Nanobody design against a MoaD/ThiS family protein from Desulfobacterales

A tyrosine on a beta strand, with a lysine two places before it and a glycine just after, was the most distinctive residue at this site. The target was a MoaD/ThiS family protein from Desulfobacterales, or possibly one domain of it, and the binder was a nanobody. All structures and effects on binding described here were computed by a structure prediction model, and none was measured in a laboratory.

Target sequence: MISVNVKLYGTLPWRFQGYDPEKGLTVQLGQGARVLDLTEKLNIAPADTGVVAIDGRVAKPEERIRAGATIRIFQVAHGG

Starting nanobody: EVQLVESGGGLVQAGGSLRLSCVASGITISDNVMAWYRQPPGNERDWVATIFQEYTDYADSVKGRFTVSRDNAKNTLYLQMNSLEPEDTATYYCWDDDNNIWGQGTLVTVSS

A model of the two together, with the target as the first chain:
């Protein structure tokens, strides 16, 4: 298992009861987890996922996540 | 000591333009998640725009009219506001999400 810190932007925080923007979420993932595994675990559909950044760098859905990474997930604009 | 100072607000006619500035001191904002919020008179503070590196996003009500940007050499965040409407009247606040810091706000009044 690896542990990552996740910060959410736009309307994505509204999906998580008690979300604290200063702390973000601590999420446990399997060894070798990718960005798409994280968004799936958080129930964030691909249609709702905008930019994802790992440690300040924009990442693709297939990119692997290292333990202790900080991950930022930005929303896709819905309805303009 | 970290500080965000907004400027550029004022009175403008509907259809006009303004550019707001937010100058940061005590921190470098180039890698931070930065945002603009606004508080219309008698209402809650509403999200307007977010910038992170090349990523930008906007509230539906301002999309296509407002542009968020920054100048890393000047450590300054901007909000270019075009085609202003009376509904855009609000106090505009700069927000540094990485440091949890608000600016003091700058008032924009759009008259018909």
């Amino acid at each position: 298992m690896i542990s990552v810190n996740v910060k959410l932007y736009g309307t994505l925080p509204w999906r998580f009861q008690g979300y604290d923007p200063e702390k973000g979420l601590t999420v446990q993932l399997g060894q070798g987890a990718r960005v798409l595994d994280l968004t799936e675990k958080l129930n964030i559909a691909p249609a709702d996922t905008g930019v994802v950044a790992i440690d300040g760098r924009v990442a693709k859905p297939e990119e692997r996540i290292r333990a202790g990474a900080t991950i930022r997930i930005f929303q896709v604009a819905h309805g303009g | 000591e970290v500080q965000l100072v907004e400027s550029g607000g004022g009175l403008v006619q509907a259809g006009g333009s303004l550019r707001l500035s937010c100058v940061a001191s005590g921190i470098t904002i180039s890698d931070n998640v930065m945002a603009w919020y606004r508080q219309p008179p008698g209402n809650e503070r509403d999200w307007v725009a977010t910038i992170f590196q090349e990523y930008t996003d906007y509230a539906d009500s301002v999309k296509g009219r407002f542009t968020v940007s920054r100048d890393n050499a000047k450590n300054t965040l901007y909000l270019q506001m075009n085609s202003l409407e009376p509904e855009d009247t609000a106090t505009y606040y700069c927000w540094d999400d990485d440091n949890n810091i608000w600016g003091q706000g700058t008032l924009v009044t759009v008259s018909s």

Numbering runs sequentially along each chain, not by an antibody scheme. Each candidate made one or more swaps in the baseline, the best design up to that point. The first baseline was the starting nanobody, which the model could not place on the target with confidence.

Swapping F to G at position 52, in CDR2, ranked worse than the baseline. Neither version had a dependable placement, so no contact could account for the difference. The phenylalanine stayed.

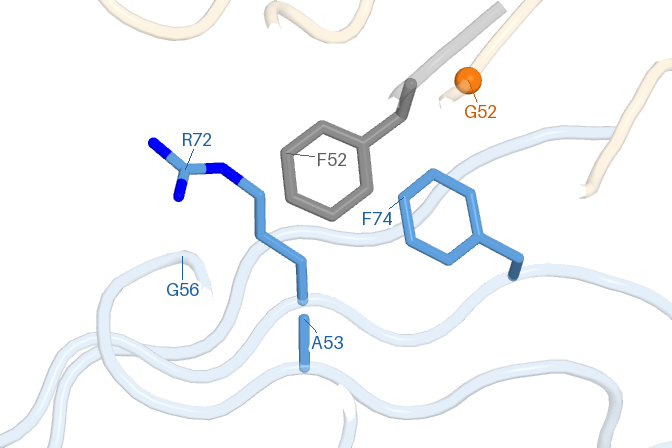
The F to G swap at position 52 near target A53, G56, R72 and F74, with the old side chain gray, the new one orange and target residues blue. These views use one predicted model apiece and draw its polar contacts as dashes; the text counts only contacts that most of the models share.

Swapping F to W at position 52 ranked better. The nanobody now settled into a defined position, with W52 lying against the target's A53, V58 and F74. These strand and loop residues offered a nonpolar surface, which the broad indole ring probably covered more fully than a phenyl ring could. This candidate became the baseline.

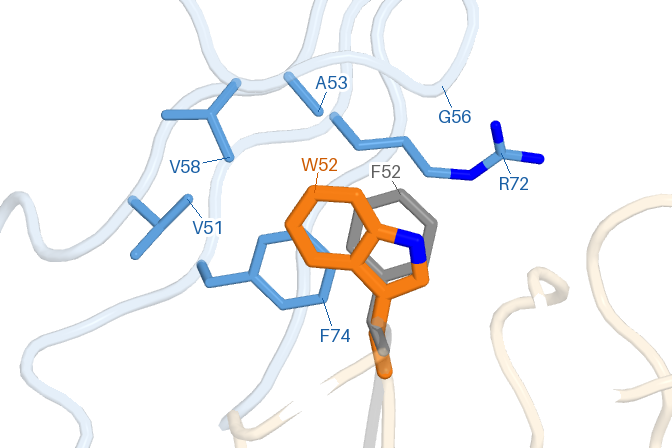
The F to W swap at position 52, with target V51, A53, G56, V58, R72 and F74.

In CDR3, W to F at position 95 scored level with the baseline. Either ring rested against the target's E22, and the binder's W52 picked up a contact with target G56. The smaller aromatic seemed an adequate substitute, but with no gain it was not adopted.

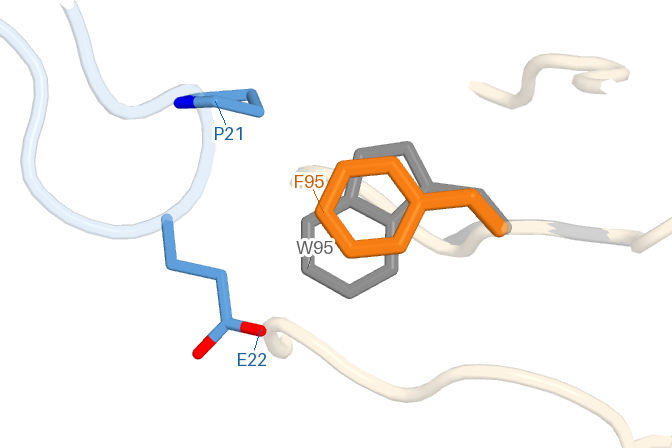
The W to F swap at position 95, with target P21 and E22.

With T to I at position 56, in CDR2, predicted binding was essentially unchanged. The threonine had grazed target A77, and the isoleucine brushed V76, G79 and G80 in the target's tail instead. The binder's neighboring D57 lost its hydrogen bond to target Q75. Position 56 looked peripheral, and the baseline stood.

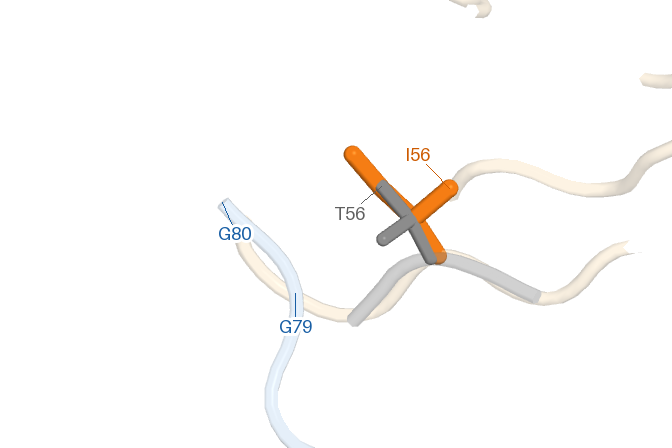
The T to I swap at position 56, with target G79 and G80.

The next candidate combined V to I at position 33, in CDR1, with D to K at position 98, in CDR3, and scored far below the baseline. V33 had nestled against the target's Y9, R72 and F74, while D98 formed a salt bridge with R72. After the swaps, the model could no longer dock the nanobody reliably. Isoleucine may have crowded a snug space, or lysine may have been repelled by the arginine. The two effects could not be separated, and both swaps were dropped.

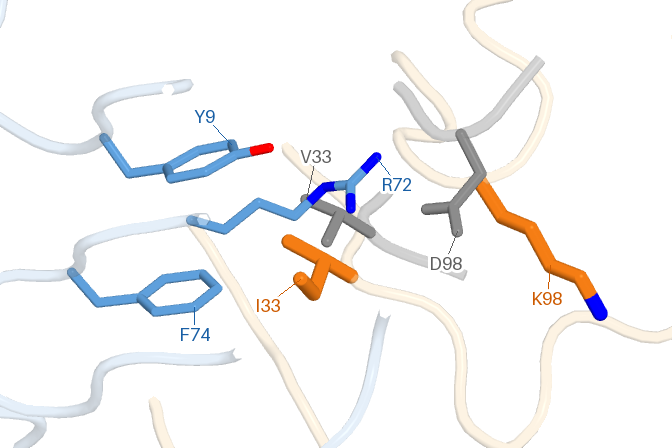
The V to I swap at position 33 and D to K swap at position 98, with target Y9, R72 and F74.

Changing D to T at position 97, in CDR3, was computed to be highly unfavorable. The aspartate had formed salt bridges with target K7 and R72, a backbone hydrogen bond to K7 and a hydrogen bond to Y9, while also lying against K7 and Y9. With threonine, the binding position became uncertain. A neutral, branched side chain could not pair with the two positive charges, which likely explained the loss. D97 was retained.

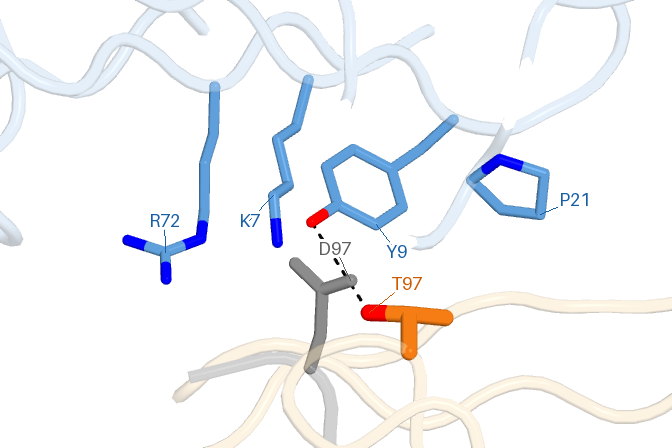
The D to T swap at position 97, with target K7, Y9, P21 and R72.

Predicted binding was much weaker with N to D at position 100, also in CDR3. The asparagine had hydrogen bonded to target K7, and the aspartate left the complex poorly defined. An acid might seem a good partner for lysine, but the binder's D97 already paired with K7, and the target's E22 lay nearby. An added negative charge was plausibly unwelcome there, and the swap was discarded.

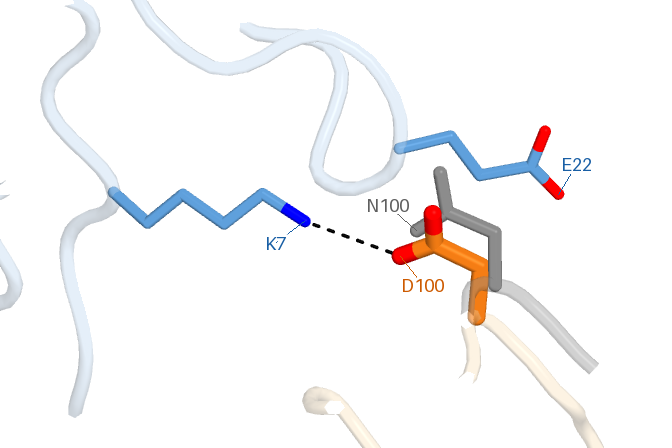
The N to D swap at position 100, with target K7 and E22.

Pairing W to F at position 95 with D to N at position 98 scored above the baseline. F95 met target P21 as well as E22, while N98 gave up the salt bridge with target R72 and kept only a glancing contact. That salt bridge was evidently dispensable. Since the phenylalanine alone had made no difference, the gain probably came from the asparagine or from the two together. Both swaps were carried forward.

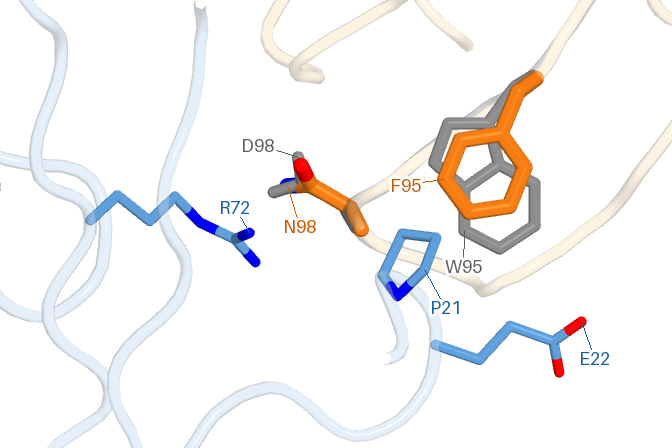
The W to F swap at position 95 and D to N swap at position 98, with target P21, E22 and R72.

Replacing N with A at position 100 was computed to be favorable. In this baseline the asparagine had hydrogen bonded to target K7 and to the backbone of E22, besides leaning on E22. Alanine kept only the nonpolar contact with E22. The lost bonds may not have repaid the cost of stripping water from an amide, and a small neutral residue would also avoid the charge suspected with aspartate. A100 entered the baseline.

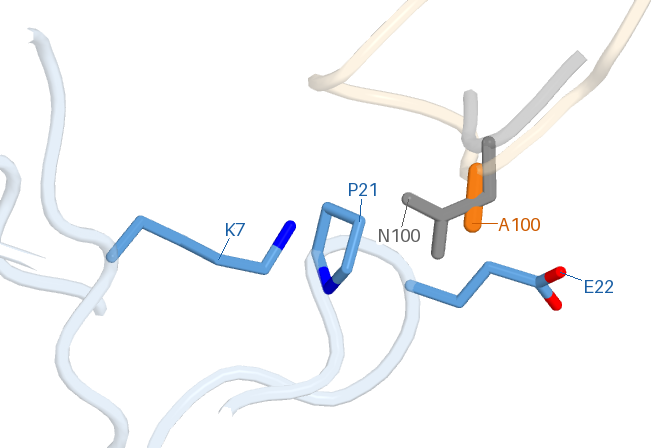
The N to A swap at position 100, with target K7, P21 and E22.

Two CDR2 swaps, T to I at position 50 and Y to Q at position 55, together ranked far worse. T50 had only skimmed target Y9, and the binder's Y55 had no consistent partner, yet the candidate lost its defined placement. Such sparse contacts did not explain the drop or show which swap caused it. Neither was kept.

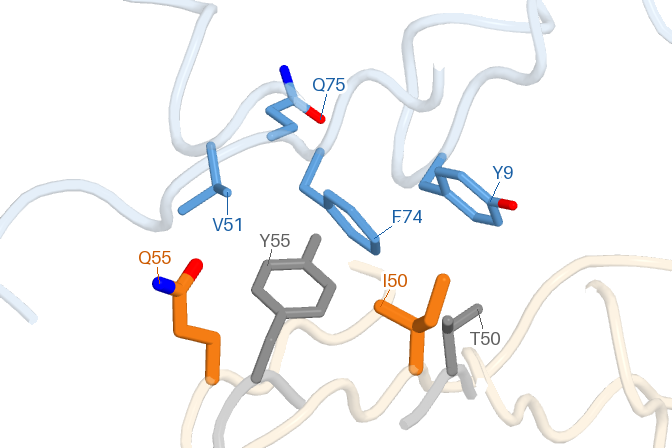
The T to I swap at position 50 and Y to Q swap at position 55, with target Y9, V51, F74 and Q75.

Restoring two starting residues, with W to F at position 52 and F to W at position 95, made predicted binding much weaker. W52 had covered target A53, V58 and F74, and F95 had met P21 and E22, but the reverted design could not be positioned with any certainty. The earlier single swaps made position 52 the likelier cause, although this pair did not isolate it. The baseline was unchanged.

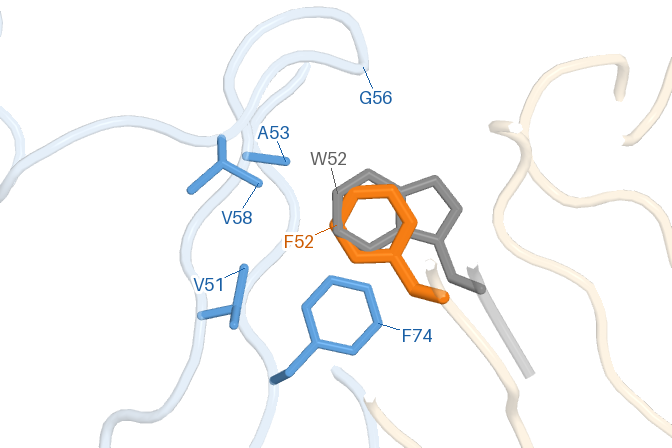
The W to F swap at position 52, with target V51, A53, G56, V58 and F74.

A candidate with D to S at position 57, in CDR2, scored below the baseline. The aspartate had made light contact with target G10 and Q75, whereas serine engaged nothing consistently. The binder's W52 gained a contact with target G56, but that did not compensate. Serine was perhaps too short to reach the surface, and it was set aside.

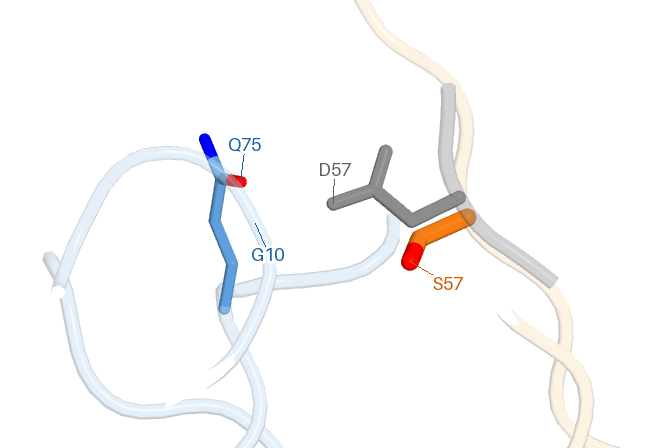
The D to S swap at position 57, with target G10 and Q75.

Swapping N to W at position 98 ranked far worse. The asparagine had sat at the fringe of target R72, and with tryptophan the model found no dependable arrangement for the complex. The large ring may have been hard to accommodate beside the binder's D97 and its salt bridges. N98 remained.

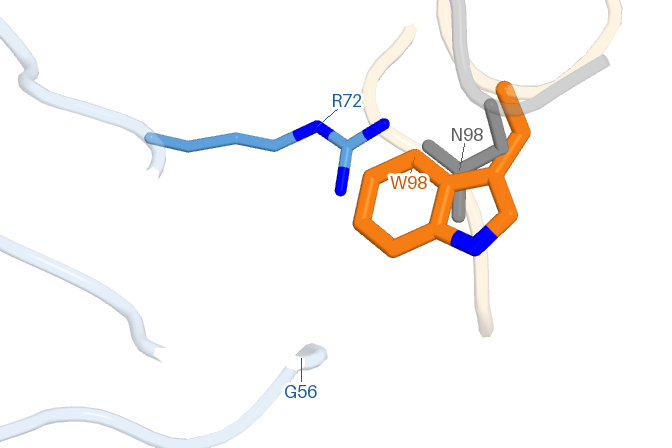
The N to W swap at position 98, with target G56 and R72.

The swap of F to L at position 95 was computed to be strongly unfavorable. Phenylalanine had lain against target P21 and E22, while leucine left the docking unresolved. Both aromatic residues had been tolerated here, which suggested that this loop needed a flat ring more than hydrophobicity alone. F95 was kept.

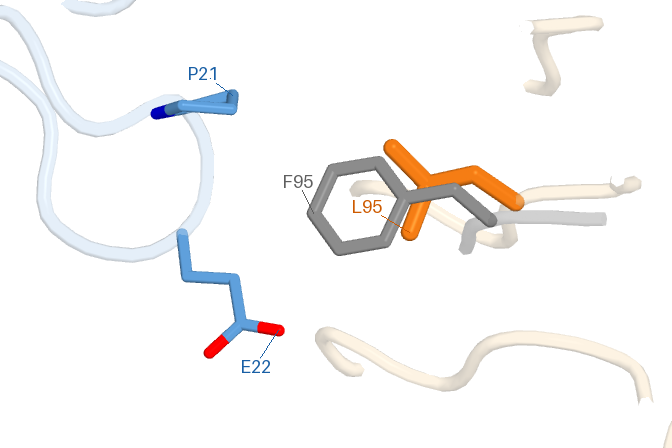
The F to L swap at position 95, with target P21 and E22.

With Y to E at position 55, predicted binding was weaker. Neither the tyrosine nor the glutamate held a persistent contact with the target, so the contacts offered no explanation. The baseline kept its tyrosine.

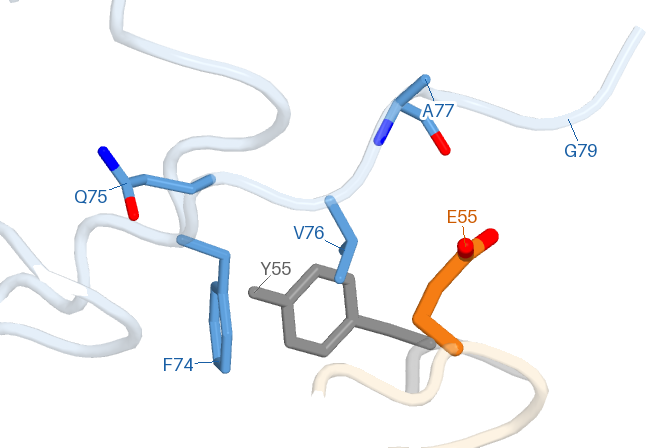
The Y to E swap at position 55, with target F74, Q75, V76, A77 and G79.

Combining T to I at position 56 with D to L at position 57 ranked better. I56 just reached target A77, where the threonine had made no regular contact in this baseline. L57 replaced the aspartate's light touches on G10 and Q75 with close contacts to target Y9, F74, Q75 and A77, and the binder's T50 now sat firmly against Y9. Leucine probably filled a largely nonpolar space that aspartate and serine had left open. It was the likelier contributor, since the isoleucine had been neutral earlier, but it was never tested alone. Both swaps joined the baseline.

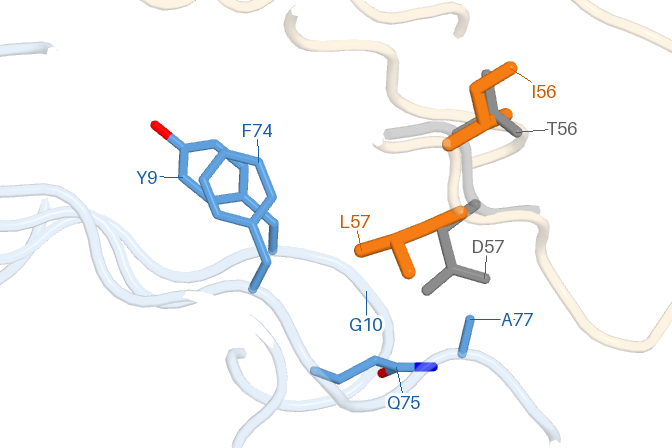
The T to I swap at position 56 and D to L swap at position 57, with target Y9, G10, F74, Q75 and A77.

Together, T to D at position 50 and F to L at position 95 scored far below the baseline. T50 had rested on target Y9 and F95 on P21 and E22, and without them the placement became unreliable. Burying an acid against Y9 could be costly, but leucine at 95 had already caused a similar drop by itself, so little was learned about position 50. Both were dropped.

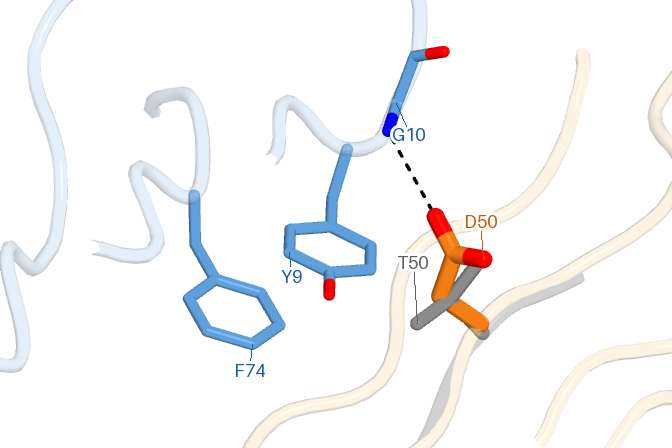
The T to D swap at position 50, with target Y9, G10 and F74.

Changing Q to Y at position 53, in CDR2, made predicted binding stronger. The glutamine had brushed target G56, the tyrosine had no lasting partner, and the binder's V33 lost its contact with target F74. The contacts did not account for the gain, though an effect on the loop next to W52 was possible. This candidate became the baseline.

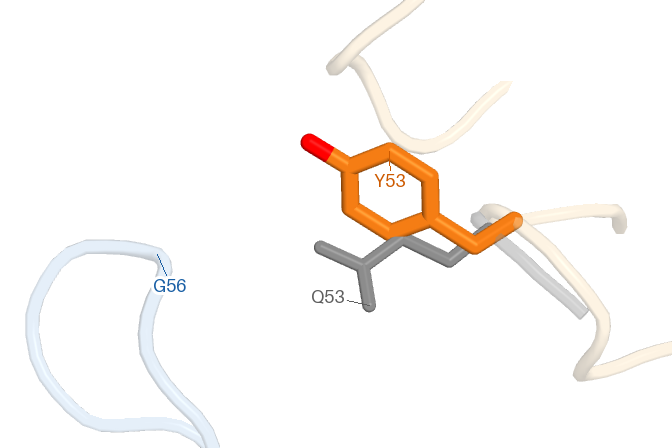
The Q to Y swap at position 53, with target G56.

On this baseline, N to W at position 98 ranked worse. The complex stayed defined this time, and the tryptophan lay against target G56 and R72, where asparagine had only grazed R72. The improved CDR2 may have held the nanobody in place and made the penalty smaller than before, but the extra contact still brought no benefit. The asparagine stayed.

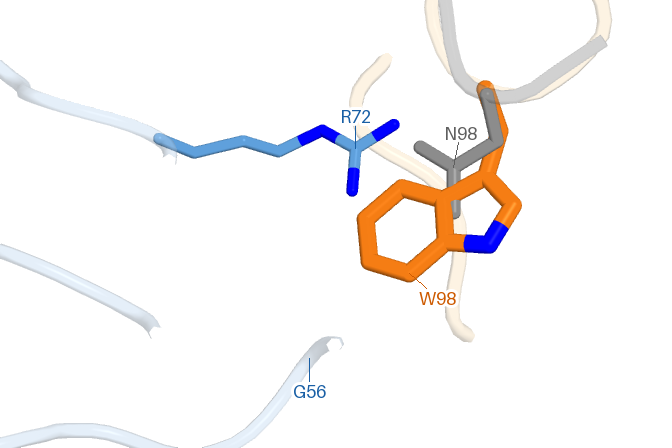
The N to W swap at position 98, with target G56 and R72.

The best design overall was the baseline reached with Q to Y at position 53. It ranked far better than the starting nanobody and had a confidently predicted interface. It differed from the start by W52, Y53, I56 and L57 in CDR2, and F95, N98 and A100 in CDR3.

Final nanobody: EVQLVESGGGLVQAGGSLRLSCVASGITISDNVMAWYRQPPGNERDWVATIWYEYILYADSVKGRFTVSRDNAKNTLYLQMNSLEPEDTATYYCFDDNNAIWGQGTLVTVSS

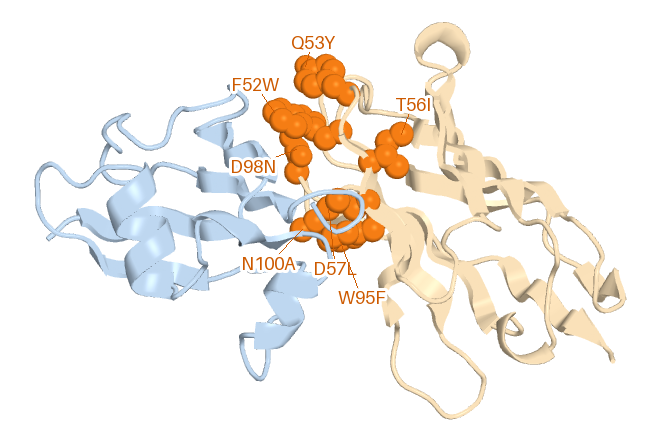
The whole final complex, with the target pale blue, the binder pale orange and the side chains that differ from the start shown as orange spheres.

The predictions favored a binder that covered the target's nonpolar strand surface and answered its two positive charges. At position 52 they preferred tryptophan to phenylalanine or glycine, with the ring spanning target A53, G56, V58 and F74. At position 57 the best design used a leucine, reaching target Y9, F74, Q75 and A77. At position 97 the model favored aspartate, which bridged target K7 and R72 and hydrogen bonded to Y9. The binder's V33 and T50 also lay against Y9, and its Y55 met target V51, though neither 33 nor 50 was varied alone.

At the target's P21 and E22 loop, the predictions called for an aromatic ring at position 95 and a small neutral residue at 100. The nanobody framework contributed too, with Y37 against target P21, W102 hydrogen bonded to E22 and W47 against G10. Asparagine at 98 and tyrosines at 53 and 55 were also favored, for reasons the contacts left unclear.

The changes to avoid, by these predictions, were shrinking W52, removing the acid at 97, and placing leucine at 95, tryptophan at 98, serine at 57 or an acid at 55 or 100. Lysine at 98 and replacements at 33 and 50 remained suspect, having appeared only in unfavorable pairs. Outside D97, the model did not reliably reward salt bridges or hydrogen bonds, and it favored well-fitted nonpolar side chains over added bulk or charge.